Designing a minibinder against a Clostridium phage connector protein

The target is the phage gp6-like head-tail connector protein from Clostridium.

Target sequence: MDLEQVKKFLRVDFSEDDTYITLLIDVAKEYIVDAVGKYDETSARYKLLLFNIVSTLYENRQYTIDRSNEKVAYTLKSIILQLQL

Starting binder sequence: DEEFVRRLNEGSDEALAYLEELVRNSSLSELRDKVKSYILMAIKNGYMIAASILAQVLFAVIEAENQ

In silico complex, binder last:
């Protein structure tokens, strides 16, 4: 699966999230394999499912870092800091 | 486990505290395995806010493992 194809679907034209989006692609593929037994890159149905999972995970990140969701955002910052130290 | 993920999806203070405790008390490899399992369960059950929170934690774990 091509990172640039997924970024086009997400309408992301910057590179700062490339490693995160790559992780989301990997997680979505793992879910699909667990759910249906395989991932078929030639199938539009599997591609669409992957795009929808990645899109939902990516868009919901914005909710978790939005100031209107302060307790979730604070918890994530605390966890990230713990893991870096 | 499913109850934790469901409550995390609601933004429950208890679920957030449990997540912090899990991070504090687990090795990076245990955390990676557990958090990935929770993400897959969250996606399966449609808990997409929880899945996104947990995906960000998994990203941080992988970054920490690579240091």
């Amino acid at each position: 699966m091509d990172l640039e194809q997924v970024k086009k679907f997400l309408r992301v034209d910057f590179s700062e999230d490339d490693t995160y989006i790559t992780l989301l692609i990997d997680v979505a593929k793992e879910y699909i394999v667990d759910a249906v037994g395989k991932y078929d890159e030639t199938s539009a149905r599997y591609k669409l499912l992957l795009f929808n999972i990645v899109s939902t995970l990516y868009e919901n990140r914005q909710y978790t870092i939005d100031r209107s969701n302060e307790k979730v955002a604070y918890t994530l910052k605390s966890i990230i800091l713990q893991l870096q130290l | 486990d499913e109850e934790f993920v469901r409550r995390l999806n609601e933004g429950s203070d208890e679920a957030l505290a449990y997540l912090e405790e899990l991070v504090r008390n687990s090795s990076l490899s245990e955390l990676r395995d557990k958090v990935k399992s929770y993400i897959l369960m969250a996606i399966k059950n449609g808990y997409m806010i929880a899945a996104s929170i947990l995906a960000q934690v998994l990203f941080a774990v992988i970054e920490a493992e690579n240091q």

Nothing here is measured in a lab: every structure and every effect is a computer prediction.

What happens when the binder's Ile43, in its third helix, is changed to Val?

Result: Predicted binding is sharply reduced. Ile43 rests against the target's Tyr31, and so does Val, so the contacts alone do not explain the drop. Val is one carbon shorter and may fill the space beside the ring less well. The starting design remains the parent sequence, the best so far and the basis for the next step.

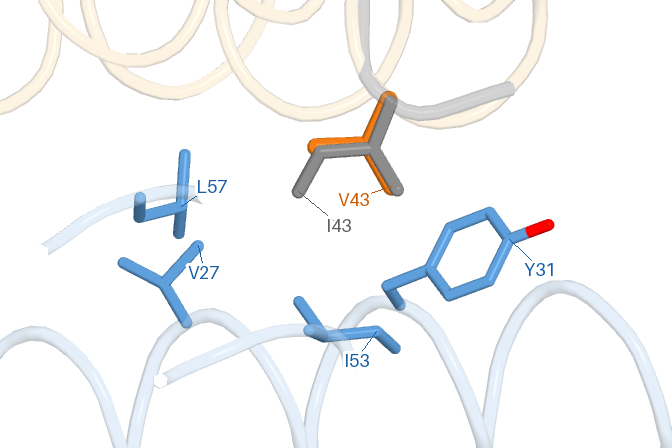
Ile43 to Val near the target's Val27, Tyr31, Ile53 and Leu57, with the old side chain gray, the new one orange and target residues blue. The close-ups each come from a single predicted structure, whose polar contacts are dashed; only those that persist from model to model count as bonds in the text.

How does Gln56 to Glu, in the binder's fourth helix, fare?

Result: This replacement is predicted to weaken binding greatly. Gln56 lies against the target's Tyr20, Arg61 and Leu76 and hydrogen bonds to Thr64. Glu forms a salt bridge with Arg61 and keeps Leu76, but loses Tyr20 and the hydrogen bond. The ion pair probably cannot repay those losses and the cost of partly burying a charge. Gln stays.

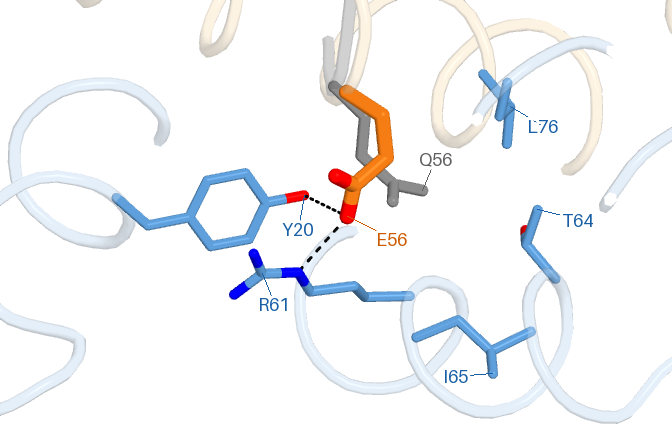
Gln56 to Glu among the target's Tyr20, Arg61, Thr64 and Leu76.

What if Ile43 to Val is combined with Met48 to Ser and Ala51 to Lys?

Result: Predicted binding falls far below that of the parent sequence, which is kept. There, Met48 of the fourth helix covers the target's Thr56 and Leu57, while Ala51 only grazes Leu57. The variant cannot be placed reliably on the target, so its contacts are unknown. Val43 is costly by itself, leaving the other replacements hard to judge.

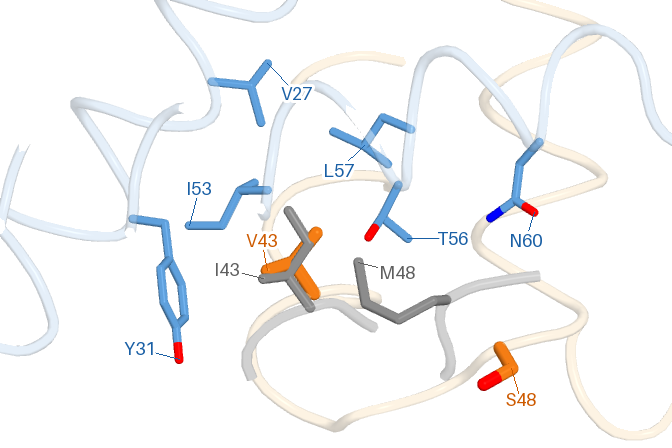
Ile43 to Val and Met48 to Ser, with the target's Tyr31, Thr56 and Leu57.

What comes of pairing Leu16 to Ile with Ile43 to Glu?

Result: The pair is predicted to weaken binding severely and is dropped. Leu16, in the second helix, normally nestles against the target's Lys71, Val72 and Thr75. Ile branches closer to the backbone, and Glu43 would bring a charge to the ring of the target's Tyr31. Either could be unwelcome, but no dependable complex emerges to show how.

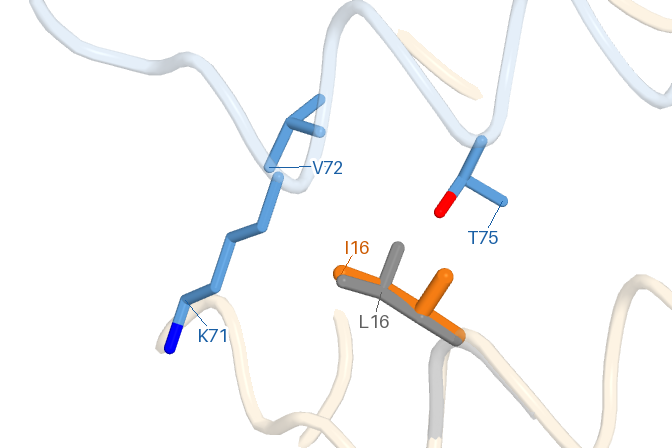
Leu16 to Ile, overlaid on the earlier design's pose, beside the target's Lys71, Val72 and Thr75.

How does the binder respond to Ala51 to Arg together with Val61 to Ile?

Result: Predicted binding is much reduced, and neither replacement is kept. Both sit in the fourth helix, Ala51 at the edge of the target's Leu57 and Val61 against its Leu83. Larger side chains might crowd either spot, though the variant's position is too uncertain to tell.

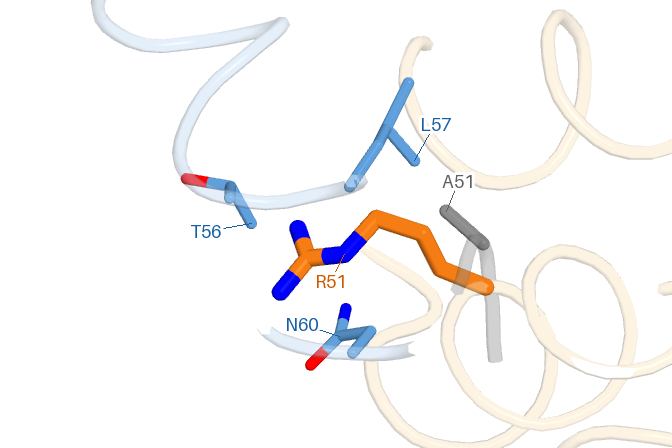
Ala51 to Arg near the target's Thr56, Leu57 and Asn60.

And if Ala51 to Arg is paired with Gln67 to Asn?

Result: There is a large loss in predicted binding, with no trustworthy arrangement of the two chains. Gln67, at the binder's tip, only brushes the target's Gln84. Suspicion therefore falls on the long, charged Arg51 shared with the previous step, although it is never tested alone. The parent sequence stands.

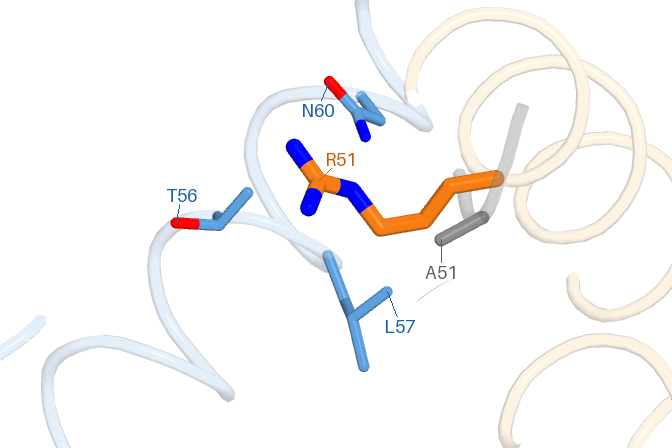
Ala51 to Arg, with the target's Thr56, Leu57 and Asn60 alongside.

What does Met48 to Gly do on its own?

Result: It is predicted to weaken binding drastically, so Met stays. Gly removes the side chain that covers the target's Thr56 and Leu57, and it also tends to destabilize helices. Either effect could be why the binder no longer settles into a clear position.

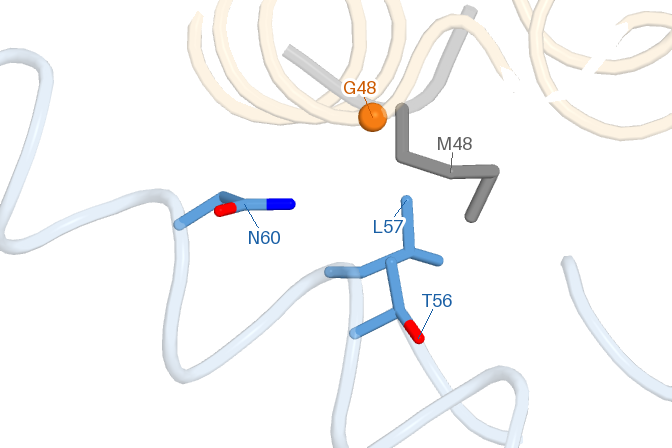
Met48 to Gly opposite the target's Thr56, Leu57 and Asn60.

What about Gly11 to Ala, Met48 to Phe and Ile49 to Asp together?

Result: The set leaves predicted binding far weaker and is discarded. In the parent sequence, the loop residue Gly11 skims the target's Lys71 and Val72, and Ile49 skims Asn60. Rigid Phe may fit Thr56 and Leu57 less well than flexible Met, but with several replacements and no reliable complex, that is only a guess.

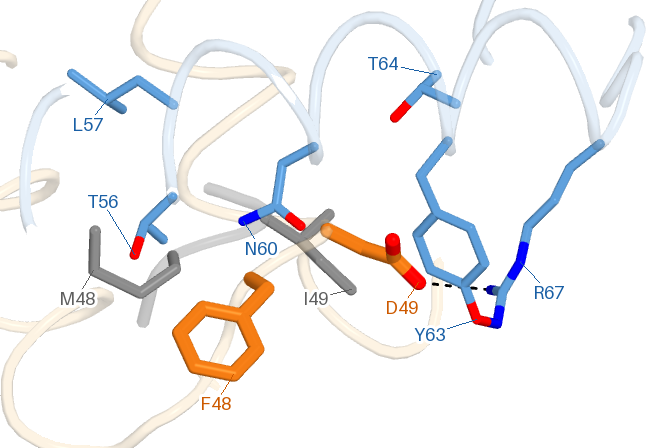
Met48 to Phe and Ile49 to Asp near the target's Thr56, Leu57, Asn60 and Tyr63.

Where do Glu20 to Asp and Ile53 to Arg lead?

Result: Predicted binding is heavily reduced, and both are left behind. The binder's Glu20, in the second helix, meets the target's Thr75 and Ile79 and hydrogen bonds to Ser78. Its Ile53, in the fourth, sits among the target's Thr64, Val72 and Leu76. Asp has less reach, and Arg would put a charge in a largely nonpolar patch. Both are plausible causes, but the variant's placement is unresolved.

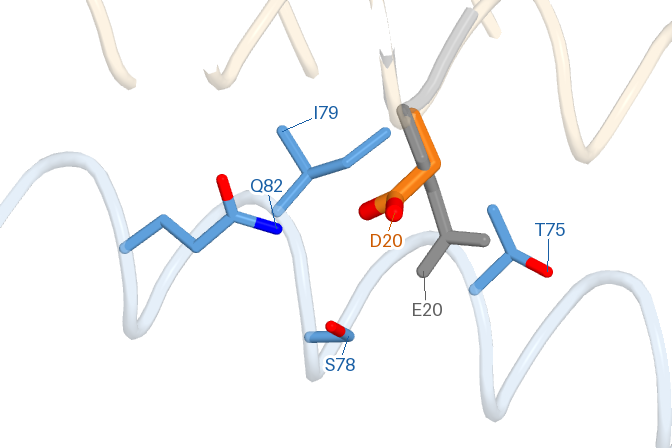
Glu20 to Asp, superimposed on the earlier design's pose, with the target's Thr75, Ser78 and Ile79.

What is the effect of Ile43 to Leu, Gln56 to Val and Val57 to Tyr?

Result: Together they are predicted to weaken binding by a wide margin, and the parent sequence carries on. Val56 cannot make Gln's hydrogen bond to the target's Thr64, Tyr57 is much bulkier than the Val that touches Ile79, and Leu43 presents a different shape to Tyr31. No credible complex is available to separate these possibilities.

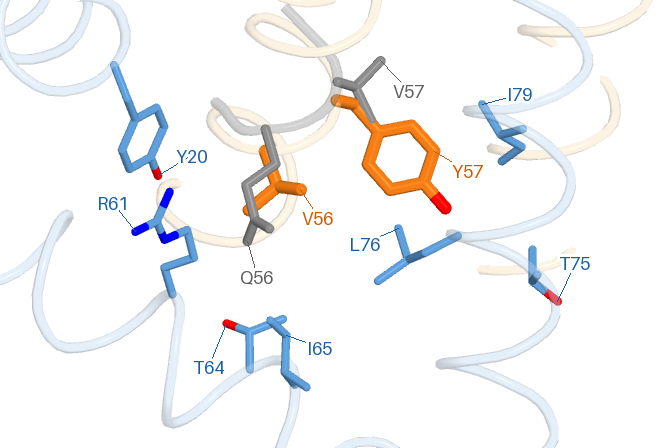
Gln56 to Val and Val57 to Tyr near the target's Tyr20, Arg61, Thr64 and Ile79.

How do Leu40 to Ile and Lys44 to Ile, both in the third helix, turn out?

Result: Predicted binding drops steeply, so neither is adopted. Ile40 keeps Leu's contacts with the target's Glu30 and Tyr31, and Ile44 leans on Tyr31, which Lys hardly reaches. These contacts do not account for the loss, and they show that extra nonpolar contact need not mean a better design.

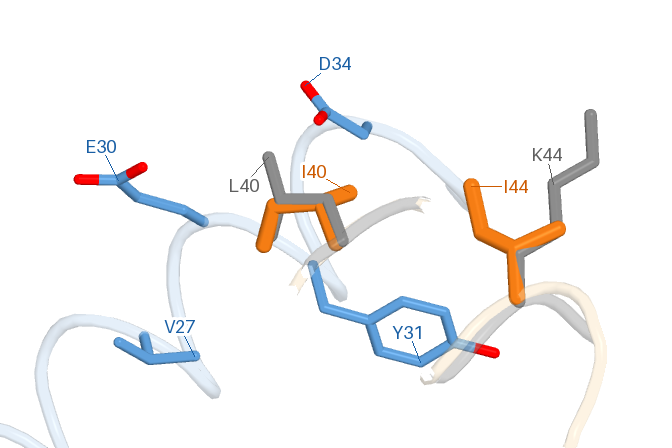
Leu40 to Ile and Lys44 to Ile beside the target's Glu30, Tyr31 and Asp34.

What does Ile43 to Glu do when made alone?

Result: Predicted binding is greatly reduced, and the binder's location becomes uncertain. This replacement could thus account for the earlier loss without Leu16 to Ile. Since both Val and Glu fare poorly, the spot beside the target's Tyr31 seems to need a nonpolar side chain of sufficient size. Ile is retained.

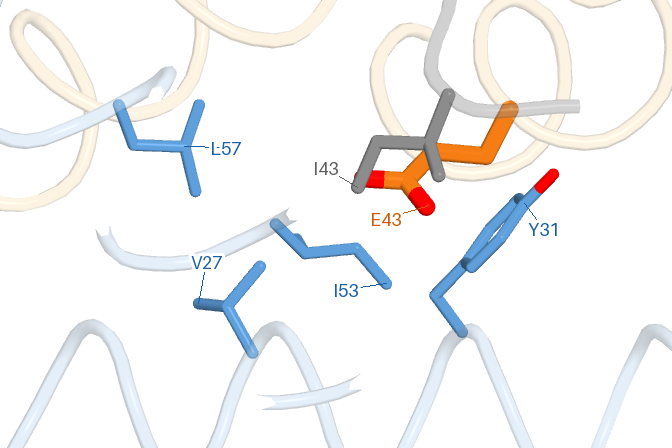
Ile43 to Glu near the target's Val27, Tyr31, Ile53 and Leu57.

What follows from Ile49 to Arg, in the fourth helix?

Result: Predicted binding is improved, and this variant becomes the parent sequence. Like Ile, Arg makes only glancing contact with the target's Asn60, so no new interaction explains the gain. A long, water-loving side chain may simply suit the rim of the interface better.

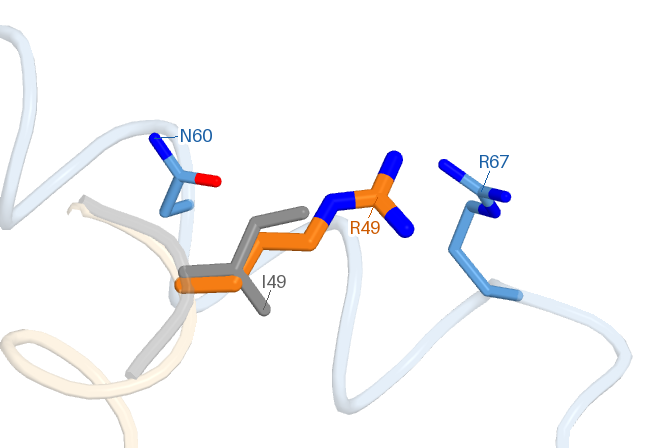
Ile49 to Arg with the target's Asn60 and Arg67.

How does this parent sequence take Ile39 to Val, Ile43 to Phe and Ser52 to Tyr?

Result: The combination is predicted to weaken binding very substantially and is set aside. Ile39, in the third helix, is just within reach of the target's Val27. Ser52, in the fourth, sits against Asn60 and hydrogen bonds to the backbone of the target's Leu57 and Arg61, a close fit that Tyr is unlikely to reproduce. Phe43 also adds bulk at a sensitive position. With no well-defined complex, the cause stays open.

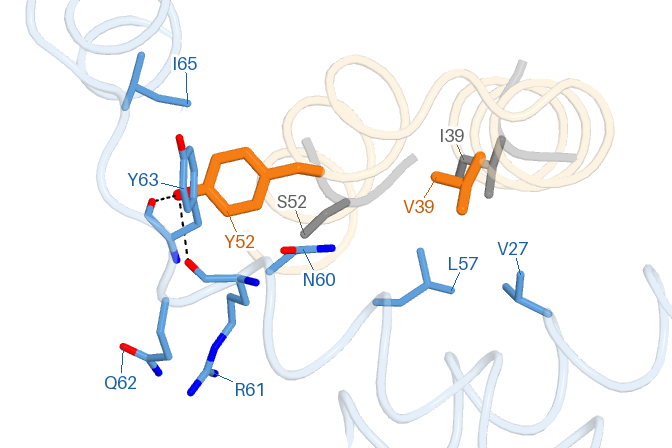
Ser52 to Tyr and Ile39 to Val near the target's Val27, Leu57, Asn60 and Arg61.

What happens with Ala15 to Gly, Met41 to Glu and Phe59 to Asn?

Result: The set is predicted to strengthen binding, and all three carry forward. Positions 15 and 41, in the second and third helices, make no consistent contact with the target before or after. In the fourth helix, Phe59 lies across the target's Thr19, Tyr20 and Leu23, while Asn keeps only Tyr20 and Leu23. The binder's Ala64 also parts from the target's Leu83. These losses do not explain the gain, and no single replacement can be credited.

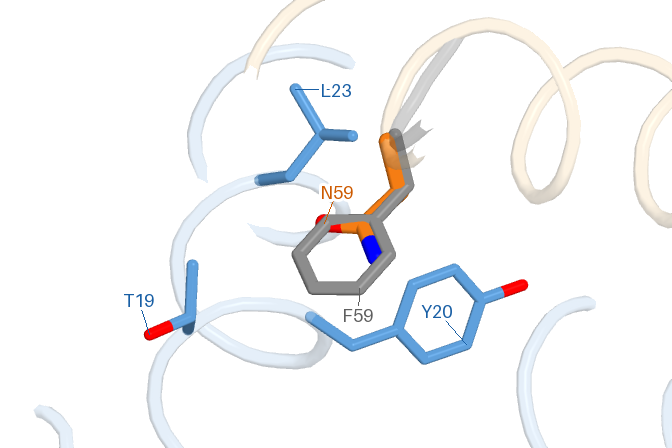
Phe59 to Asn facing the target's Thr19, Tyr20 and Leu23.

What if Glu20 to Gln is made along with Asn59 to Phe?

Result: Predicted binding is improved, giving a new parent sequence. By this point the binder's Glu20 rests only on the target's Thr75, whereas Gln reaches Ile79 too. Phe59 regains the target's Thr19 alongside Tyr20 and Leu23. A neutral amide may sit more easily by Ile79, and the ring may cover its patch better than Asn, but their shares cannot be separated.

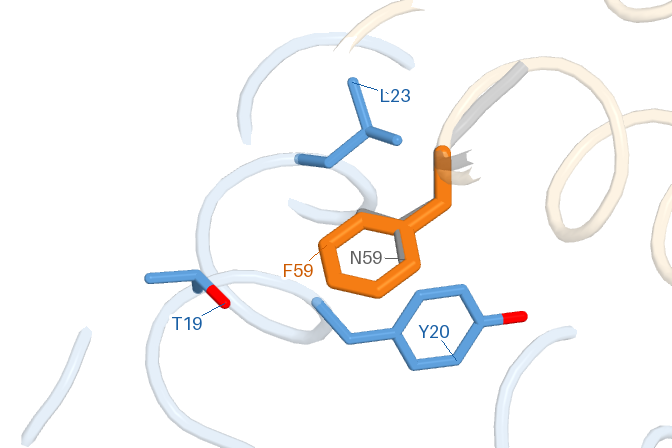
Asn59 to Phe against the target's Thr19, Tyr20 and Leu23.

How do Ile39 to Leu, Leu54 to Tyr and Phe59 to Leu work out?

Result: These replacements are predicted to strengthen binding and join the parent sequence. Leu39 settles onto the target's Val27, which Ile only skirts. Leu59 holds Tyr20 and Leu23 but gives up Thr19, and position 54, in the fourth helix, has no lasting target contact as Leu or Tyr.

Elsewhere, the binder's Leu31, Ile43 and Ala55 pick up the target's Leu83, Ile53 and Tyr20, respectively. The binder's Ile53 and Ile62 lose the target's Tyr63 and Leu23. This suggests that the helices seat a little differently, an effect that belongs to the set as a whole.

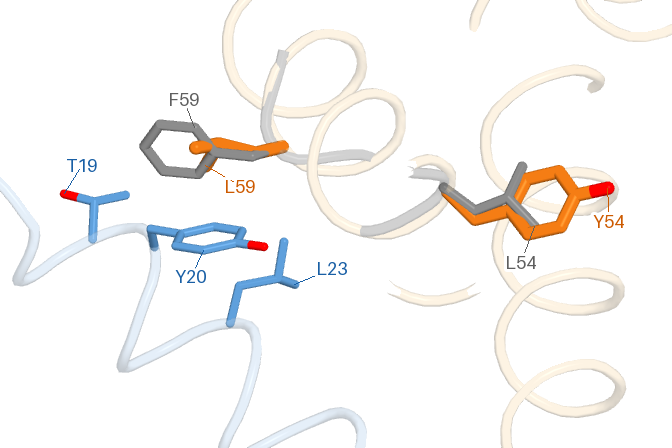
Phe59 to Leu and Leu54 to Tyr, with the target's Thr19, Tyr20 and Leu23.

What does Leu19 to Glu, in the second helix, do?

Result: Predicted binding is reduced, so Leu stays. Glu still touches the target's Ile79, but the binder's Leu31 loses its contact with Leu83. A carboxylate is probably a poorer neighbor for Ile79 than Leu is, and it may unsettle the nearby packing.

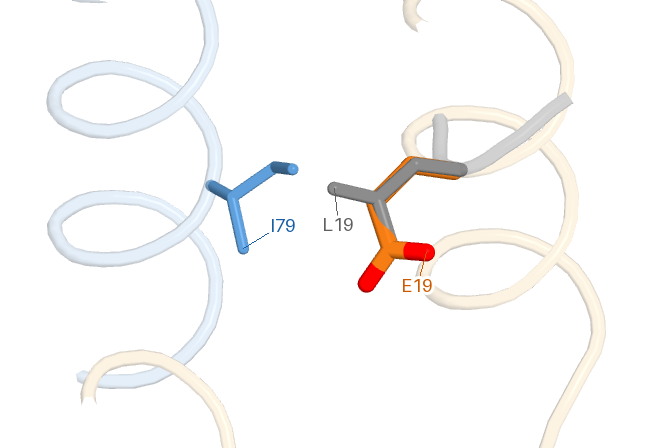
Leu19 to Glu next to the target's Ile79.

The best design overall carries Ala15 to Gly, Glu20 to Gln, Ile39 to Leu, Met41 to Glu, Ile49 to Arg, Leu54 to Tyr and Phe59 to Leu. Its predicted binding is greatly improved over the start, and its interface is modelled with confidence.

Final binder sequence: DEEFVRRLNEGSDEGLAYLQELVRNSSLSELRDKVKSYLLEAIKNGYMRAASIYAQVLLAVIEAENQ

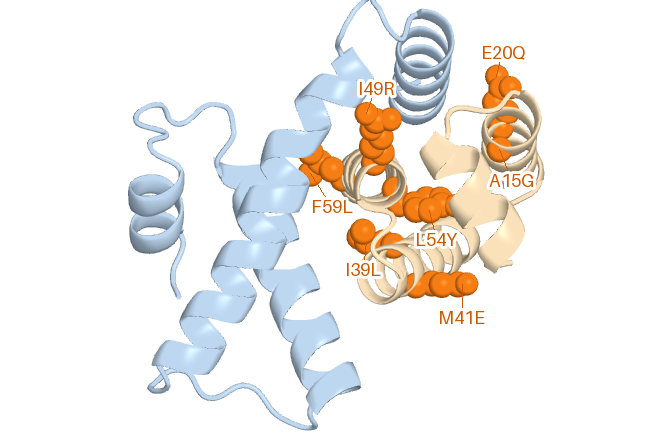
The final complex, with the target pale blue, the binder pale orange and side chains that differ from the start as orange spheres.

The predictions favor a mostly nonpolar face laid across this target's helices. The binder's Leu16, Leu19, Val23, Leu31, Ile53, Val57, Ala60 and Val61 cover the stretch from the target's Val72 to Leu83. Leu39, Leu40 and Ile43 meet the target's Val27 and Tyr31, Met48 covers Thr56 and Leu57, and Ala55, Leu58 and Leu59 meet Tyr20 and Leu23. Single replacements most clearly support Ile at 43, Met at 48 and Leu at 19. Position 59 looks more forgiving, since Asn, Phe and Leu each appear in an improved design.

Among the binder's polar residues, the predictions favor neutral Gln56 for its hydrogen bond to the target's Thr64, and Arg49 at the rim, where it ends up against Tyr63. Small Ser52 hydrogen bonds to the target's backbone, and Asp13 and Lys36 form salt bridges with the target's Lys71 and Glu30, though none of these is tested alone. The changes to avoid are a negative charge at 19, 43 or 56, a shorter side chain at 43 or 48 and, less certainly, a long, positively charged one at 51.